A nanobody against 3-methyl-2-oxobutanoate hydroxymethyltransferase

A lysine near the end of a target helix offered a binder two things at once: a long hydrocarbon stem to lean on and a charged tip for hydrogen bonding. It belonged to the bacterial enzyme 3-methyl-2-oxobutanoate hydroxymethyltransferase, and the binder facing it was a nanobody. Every structure and every effect on binding here came from computation, not experiment.

The target had this sequence: MKIRTSTLTELKNKGVRFAALTSYDMHTASIFDAAGIEVLLVGDSASDNVLANQGTAPITLEEMIPFGKAVASSATNSLVVIDLPFGSYEVSAEQALITSIRAMKETGAAAVKLEGAKLEQISRIVDNGIPVMGHVGFTPQTLHGLAGYKVQGRDQENADRLMAECLAIQKAGAFAIVLEMIPAALAKEISVALEIPTIGIGAGSECDGQILVWQDFAGLGERSPKFAKKYLNLRESLQAAATQYRSEVQNGSFPAADQQF

The nanobody began as follows: EVQLVESGGGLVQPGGSLTLSCAASGFTFRISFMAWYRQAPGKKRELVAGILSDGSAYYADSVKGRFTISRDNAKNSVYLQMNSLRAEDTAVYYCAALVSRRGSPSSTLYWGQGTLVTVSS

The predicted pose of the binder on its target:
């Protein structure tokens, strides 16, 4: 079934939760699409999960475009969303629109994602026919204070701010909002208050959907965040397979007769 | 410095009306999301209404049809017209501004000092 931006709101209205994963190449895109994953995010997390950068900020739009094209070309049903990298939309609504048009035309993605209450940017992009996924989240210090309920005043002010951001982003025309590292009780309040779906990452089970970085989901890296469940031990499996392959090359058992001409 | 100064609070009979005003300074008003919150005694502060730069407005279910938020970008002011007031509307009302910093993904929610509205016969 083809997933459109309106499909996600329909699922929310029926009380049906949906799944999202990051994707940066043809293989994960086709596999996750075939598995029925509703949303594939070509995330700026490619910066540190693919390109070995320190964090998300270094990745450029030029570097995102090939990943976006590969994913959009390889998923037939999943909704493909491309992340606008840091520095590509923050200066003005005009910059944000130019960036979004380029991302859409050069990748074939169905929507763009940006972070924060960039309300003029969101409105301008949406007014020109490009769907926008919003994204809000706490800093590590803010998350610590809310999790403890011991930092008085500041916890309520951050909660009020996040709710105001989500309501404003929805009013600006976003079709969905990612909630990253937000206390579960607050994420539930936001999800109930919004008409558009929420997509949680480290935000508890009450969001309308969930997203994971696929490398964390698969156990590819040496570390993963607390909120990520590993569904596979890919790092161990790949290392074991490579060790066996190397041993077989060394002892001559690979290639076997049927793998020769 | 961001400043938000509320006025217009007072004592009013059930069924009456009041208009709250908020004068803003110290930030780019015309692009900011502006809001009114209220806090009744012993209750948590709640969002009542919000308004985007283009005049698009949000209302909490408890006030829909009775309250109207508006803004005047030339005067850097936001207003809350409160009609058909009920005892349950008694609260301190706060003006709030969601201000984005240039070149940053972060926003800050700023508050006025509040104005008391008492709905009593």
């Amino acid at each position: 079934m083809k997933i459109r931006t309106s499909t996600l709101t329909e699922l929310k209205n029926k009380g049906v939760r949906f799944a999202a994963l990051t994707s940066y190449d043809m293989h994960t895109a086709s596999i996750f699409d075939a598995a029925g994953i509703e949303v594939l995010l070509v995330g700026d997390s490619a910066s540190d999960n693919v390109l070995a950068n320190q964090g998300t900020a270094p990745i450029t739009l030029e570097e995102m475009i090939p990943f976006g094209k590969a994913v959009a070309s390889s998923a037939t049903n999943s909704l493909v969303v491309i992340d606008l990298p840091f520095g590509s939309y923050e200066v003005s609504a005009e910059q944000a629109l130019i960036t979004s048009i380029r991302a859409m035309k050069e990748t074939g993605a169905a929507a763009v994602k940006l972070e924060g209450a960039k309300l003029e940017q969101i409105s301008r992009i949406v007014d020109n026919g490009i769907p926008v996924m919003g994204h809000v989240g706490f800093t590590p210090q803010t998350l610590h204070g809310l999790a403890g309920y011991k930092v008085q005043g500041r916890d309520q002010e951050n909660a009020d701010r996040l709710m105001a951001e989500c309501l404003a982003i929805q009013k600006a025309g976003a079709f969905a909002i990612v909630l990253e590292m937000i206390p579960a009780a607050l994420a539930k309040e936001i999800s109930v208050a919004l008409e558009i779906p929420t997509i949680g990452i480290g935000a508890g089970s009450e969001c309308d959907g969930q997203i994971l970085v696929w490398q964390d989901f698969a156990g590819l890296g040496e570390r993963s965040p607390k909120f990520a469940k590993k569904y596979l031990n890919l790092r161990e499996s790949l290392q074991a397979a490579a060790t066996q392959y190397r041993s077989e090359v060394q002892n001559g058992s690979f290639p076997a007769a049927d793998q020769q001409f | 410095e961001v400043q938000l100064v509320e006025s217009g609070g007072g004592l009013v009979q059930p069924g009456g009306s009041l208009t709250l005003s908020c004068a803003a300074s110290g930030f780019t008003f015309r692009i900011s999301f502006m809001a009114w919150y209220r806090q009744a005694p012993g209750k948590k502060r709640e969002l009542v209404a919000g308004i985007l730069s283009d005049g698009s407005a949000y209302y909490a279910d408890s006030v829909k049809g009775r309250f109207t938020i508006s803004r005047d970008n030339a005067k850097n002011s936001v207003y809350l017209q409160m009609n058909s007031l009920r005892a349950e509307d008694t609260a301190v009302y706060y003006c709030a501004a969601l201000v984005s910093r240039r070149g940053s993904p972060s926003s800050t929610l700023y508050w006025g000092q509040g104005t008391l509205v008492t709905v009593s016969s």

Numbering ran sequentially along each chain, not by an antibody scheme, which made our lysine K171. The nanobody's CDR2 loop lay against it and its neighbors L167, A168 and A172. CDR3 followed the same helix past E165, A164, R161 and D160 and reached the target loop around K118, while CDR1 met E120 and A168. A script made each variant from the best design so far, which I'll call the baseline.

Given A57L and Y58Q, the model expected greatly diminished binding. In the baseline's CDR2, the backbone of A57 had hydrogen-bonded to target K171, and the ring of Y58 had rested on target L167. The variant had no reliable placement on the target. Crowding by leucine or loss of the ring could have been responsible.

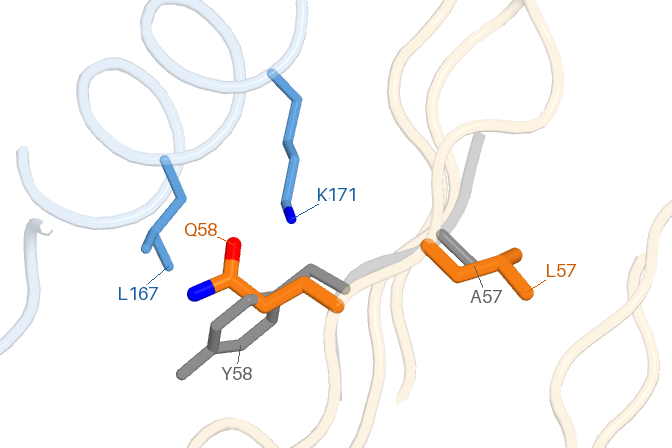
Binder changes A57L and Y58Q near target L167 and K171, with old side chains in gray, new ones in orange and target residues in blue. The close-ups each come from a single predicted structure, whose polar contacts are dashed; the text goes by what most predictions agree on, which may be fewer bonds.

Regarding the target, the variant with L52I and S100P was predicted to be a far better binder than the baseline. In CDR2, isoleucine covered target A168, K171 and A172, just as leucine had. In CDR3, proline gave up serine's hydrogen bond to the backbone of target A117, and binder S53 also lost its bond to target E120. So the contacts did not explain the gain, though a snugger fit or stiffer loop was possible. Both changes entered the baseline.

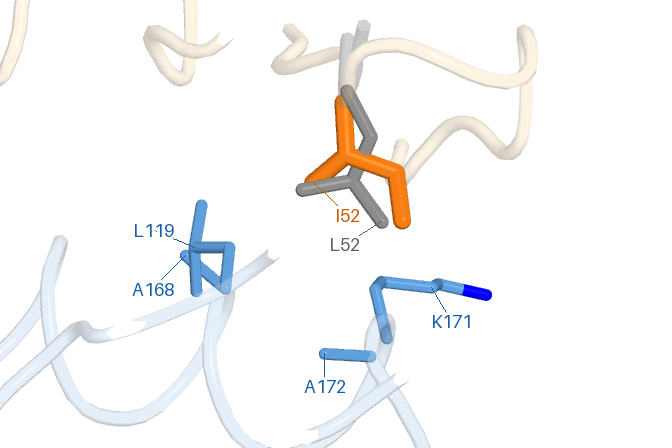
Binder change L52I beside target L119, A168, K171 and A172.

With I52L and S56N, modelled engagement with the target likely faded. In CDR2, S56 had only grazed target K171, whereas asparagine lay against it and hydrogen-bonded to its backbone. The restored leucine, however, kept K171 and A172 while losing A168. Perhaps that nonpolar fit mattered more than the added bond. The baseline stayed.

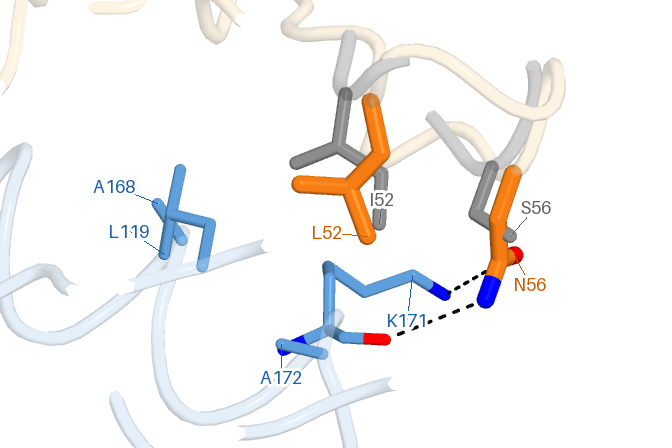
Binder changes I52L and S56N with target L119, A168, K171 and A172.

Given S107E and T108W in CDR3, expected binding fell sharply. Binder S107 had nestled against target E165 and bonded to it through the backbone, while T108 had just brushed target R161. No trustworthy complex emerged. Glutamate would have brought one negative charge up to another, and the bulky tryptophan may have lacked room.

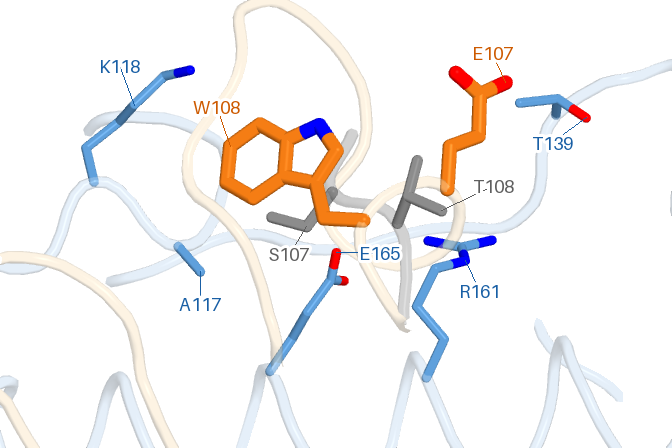
S107E and T108W laid onto the baseline's pose, with target A117, K118, T139, R161 and E165.

The variant carrying F33W and P105E was computed to bind the target less well than the baseline. In CDR1, tryptophan covered the same target alanines as phenylalanine, A164 and A168. In CDR3, proline had rested against target E115, and its replacement put a like charge beside that glutamate. Repulsion was the natural suspect, although the larger ring was never tested alone.

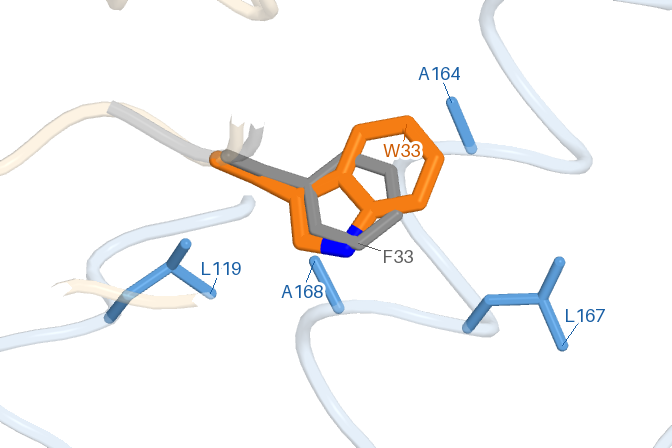
Binder change F33W near target L119, A164, L167 and A168.

With D54N and G103F, predicted engagement likely intensified. Neither original residue had held a lasting contact. In CDR2, N54 now skimmed target S123, while in CDR3, F103 settled against target F86 and E90. Binder R101 gained a backbone hydrogen bond to target K118, and R102 reached target E90, although P105 left target E115. Plausibly the new ring helped by burying surface against an aromatic partner, which glycine could not do. Both changes joined the baseline.

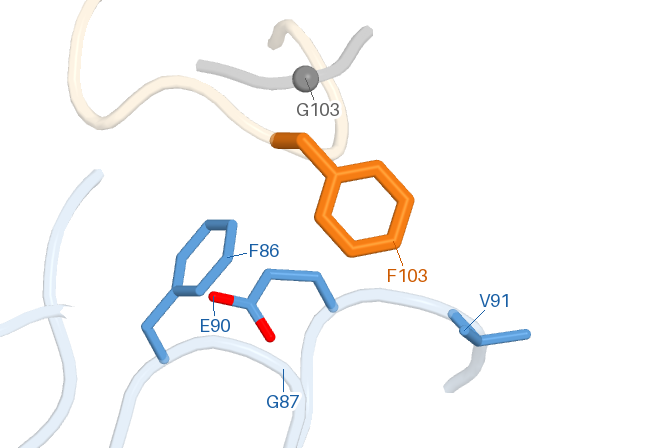
Binder change G103F beside target F86, G87, E90 and V91.

Given Y58H and P100S, the model expected essentially unaltered binding. Histidine kept tyrosine's contact with target L167 but not with K171. Serine recovered its hydrogen bond to the backbone of target A117, which proline had scarcely reached, while binder R101 lost its bond to target K118. Unless these effects cancelled, proline was dispensable, hinting that isoleucine had mattered more in the earlier gain. Neither change was kept.

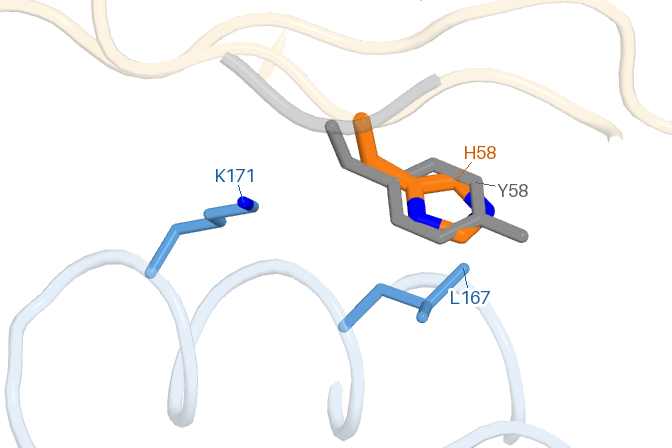
Binder change Y58H with target L167 and K171.

Against this target, the S32R and I52F variant was a far worse predicted binder than the baseline. S32 in CDR1 had lightly touched target L119, and I52 had fitted over target A168, K171 and A172. The model could not place the variant with confidence. Both replacements were larger, so they may have overfilled a close-fitting region.

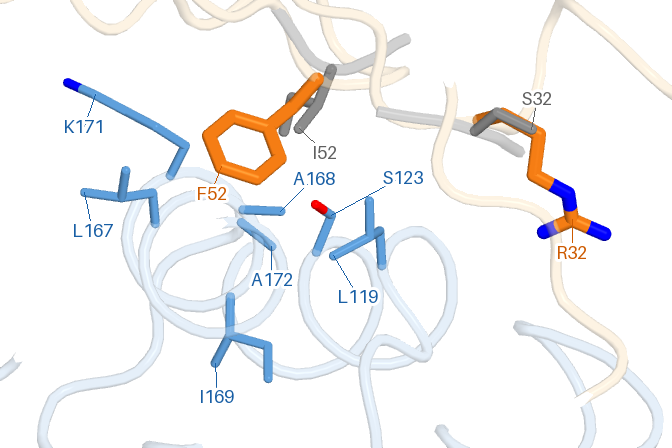
S32R and I52F laid onto the baseline's pose, with target residues including L119, A168, K171 and A172.

With I31R and L109Q, computed engagement likely faded a great deal. I31 in CDR1 had leaned on target E120, and L109 in CDR3 on target D160 and R161. No dependable arrangement was found, even though arginine might have paired with E120. Charged residues also have hydrocarbon stems, and the original nonpolar side chains may have been valuable for covering them.

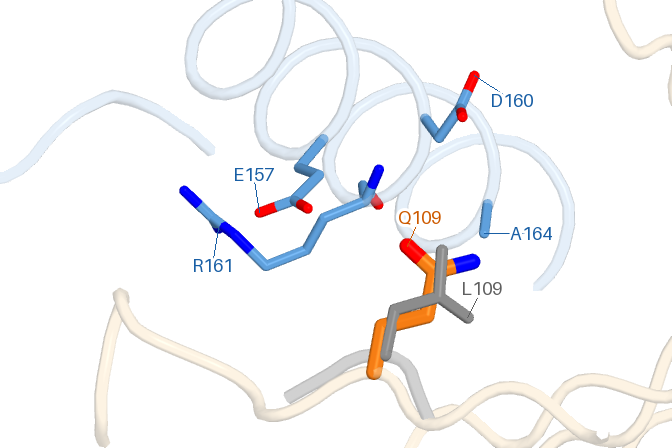
L109Q laid onto the baseline's pose, near target E157, D160, R161 and A164.

Given S104D and L109E, the model expected much weaker binding. Binder S104 had made a backbone hydrogen bond to target K118, and L109 had covered target D160 and R161. Acids near a lysine and an arginine might sound attractive, but the variant found no clear position. Target E115 and D160 lay in the same regions and may have repelled them.

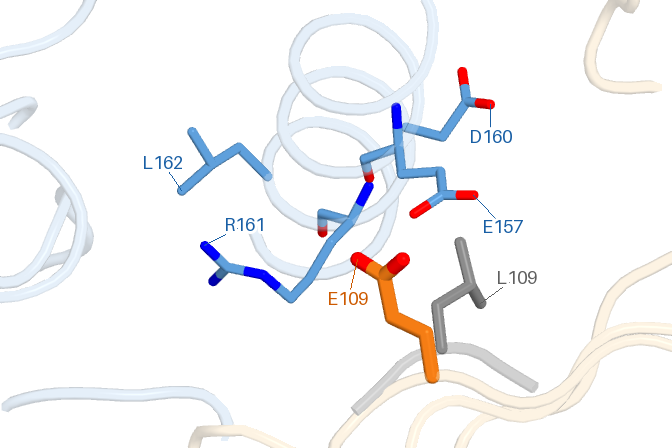
L109E laid onto the baseline's pose, near target E157, D160, R161 and L162.

The variant with S107T and L109T was predicted to be a far poorer binder than the baseline. By now S107 sat against target E165 with both backbone and side-chain hydrogen bonds. Threonine retained a hydroxyl, yet the binding geometry became uncertain. Its extra methyl may have crowded position 107, or the shorter, more polar residue at 109 may have covered target D160 and R161 poorly.

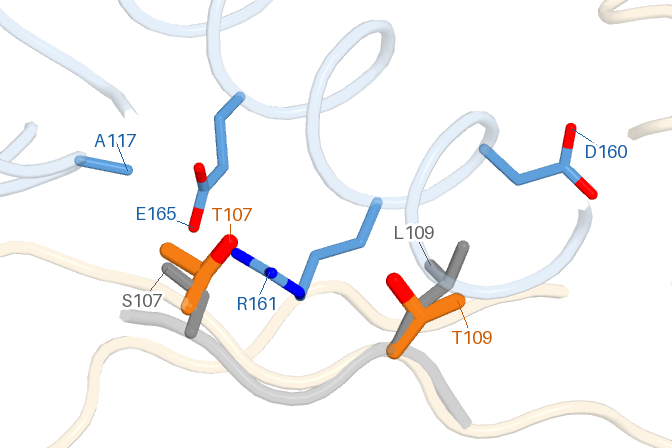
S107T and L109T laid onto the baseline's pose, with target A117, D160, R161 and E165.

With Y58R and S107D, modelled engagement likely dropped steeply. Y58 had spanned target L167 and K171, and S107 had held target E165. There was no convincing complex to inspect, but each change risked repulsion: arginine beside the lysine, and aspartate beside the glutamate.

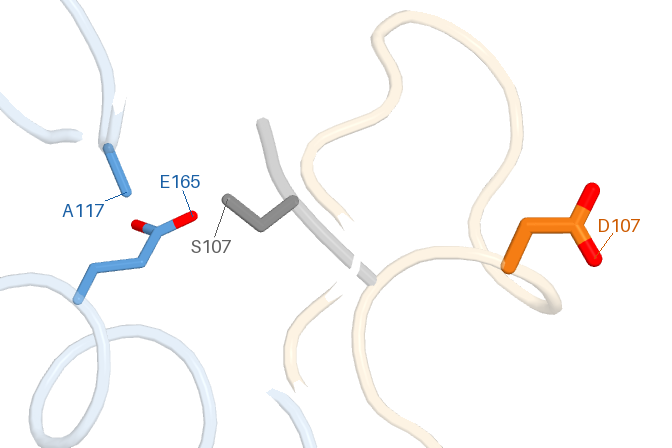
S107D laid onto the baseline's pose, beside target A117 and E165.

Given Y58I and F103H, expected binding was greatly diminished. Isoleucine held on to target K171 but lost L167, and histidine made no lasting contact where phenylalanine had met target F86 and E90. The nanobody shifted, with F33 leaving target A164 and R102 leaving target E90. Both original rings may have helped hold it in place, though their contributions could not be separated.

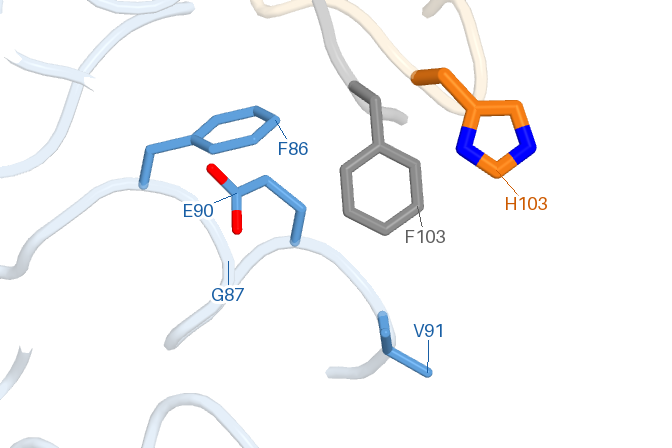
Binder change F103H with target F86, G87, E90 and V91.

Regarding the target, the Y58W and L109N variant was computed to be a much worse binder than the baseline. Tyrosine had lain on target L167 and K171, and leucine on D160 and R161, but the new contacts could not be assigned reliably. Tryptophan may have been too large. Still, every polar replacement of L109 had accompanied a large loss, which pointed to leucine's importance, although each came with a second change.

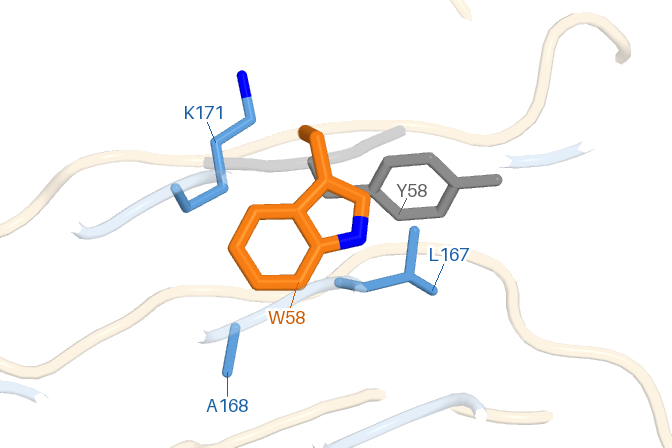
Y58W laid onto the baseline's pose, near target L167, A168 and K171.

With I31V and S106G, predicted engagement likely remained steady. Valine rested on target E120 as isoleucine had. In CDR3, S106 had only skirted target T139, R161 and E165, and glycine still skirted E165. Binder R30 gained contact with target E120 and F103 with target V91, while R102 traded its E90 contact for a hydrogen bond to the V91 backbone. These adjustments brought no clear advantage, and the baseline stayed.

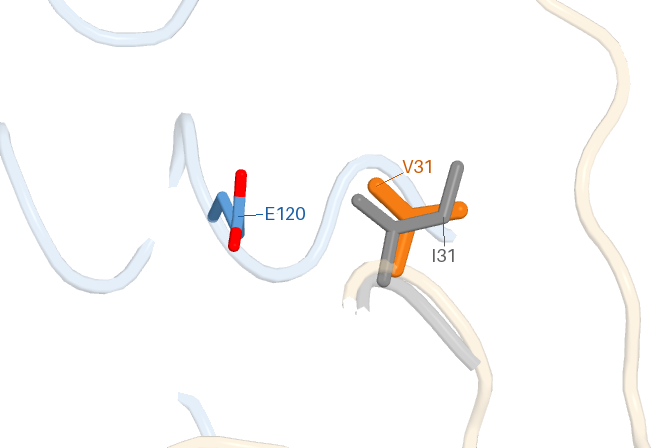
Binder change I31V beside target E120.

The best design overall therefore carried L52I, D54N, S100P and G103F. Its interface was modelled with confidence, and its predicted binding was far better than at the start.

Its sequence was: EVQLVESGGGLVQPGGSLTLSCAASGFTFRISFMAWYRQAPGKKRELVAGIISNGSAYYADSVKGRFTISRDNAKNSVYLQMNSLRAEDTAVYYCAALVPRRFSPSSTLYWGQGTLVTVSS

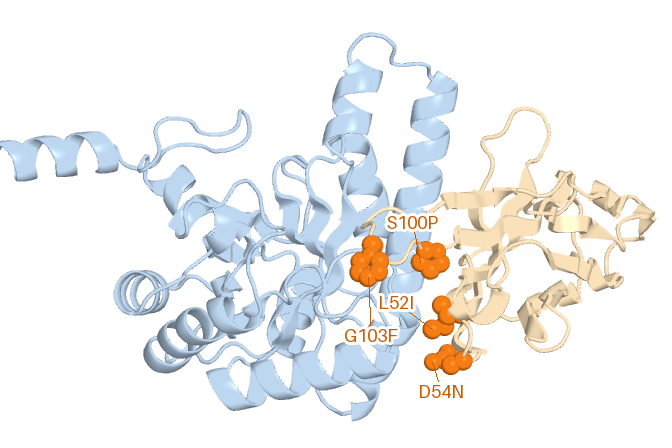
The whole final complex, with the target in pale blue, the binder in pale orange and side chains that differ from the start as orange spheres.

So what did this target want from a binder? Along its helix, the predictions favored closely fitted, largely nonpolar side chains: binder I52 over A168, K171 and A172, F33 over A164 and A168, and L109 against D160 and R161. They favored a modest ring at binder position 58 against target L167, with tyrosine retained and histidine apparently tolerated. In CDR3 they favored a small serine at 107 bonded to target E165, backbone hydrogen bonds to target K118, and phenylalanine at 103 reaching target F86 and E90.

With the caution that changes always came in pairs, the predictions argued against extra bulk at binder position 52, polar residues at 109, and acids at 104, 105 or 107, where the target already presented negative charges nearby.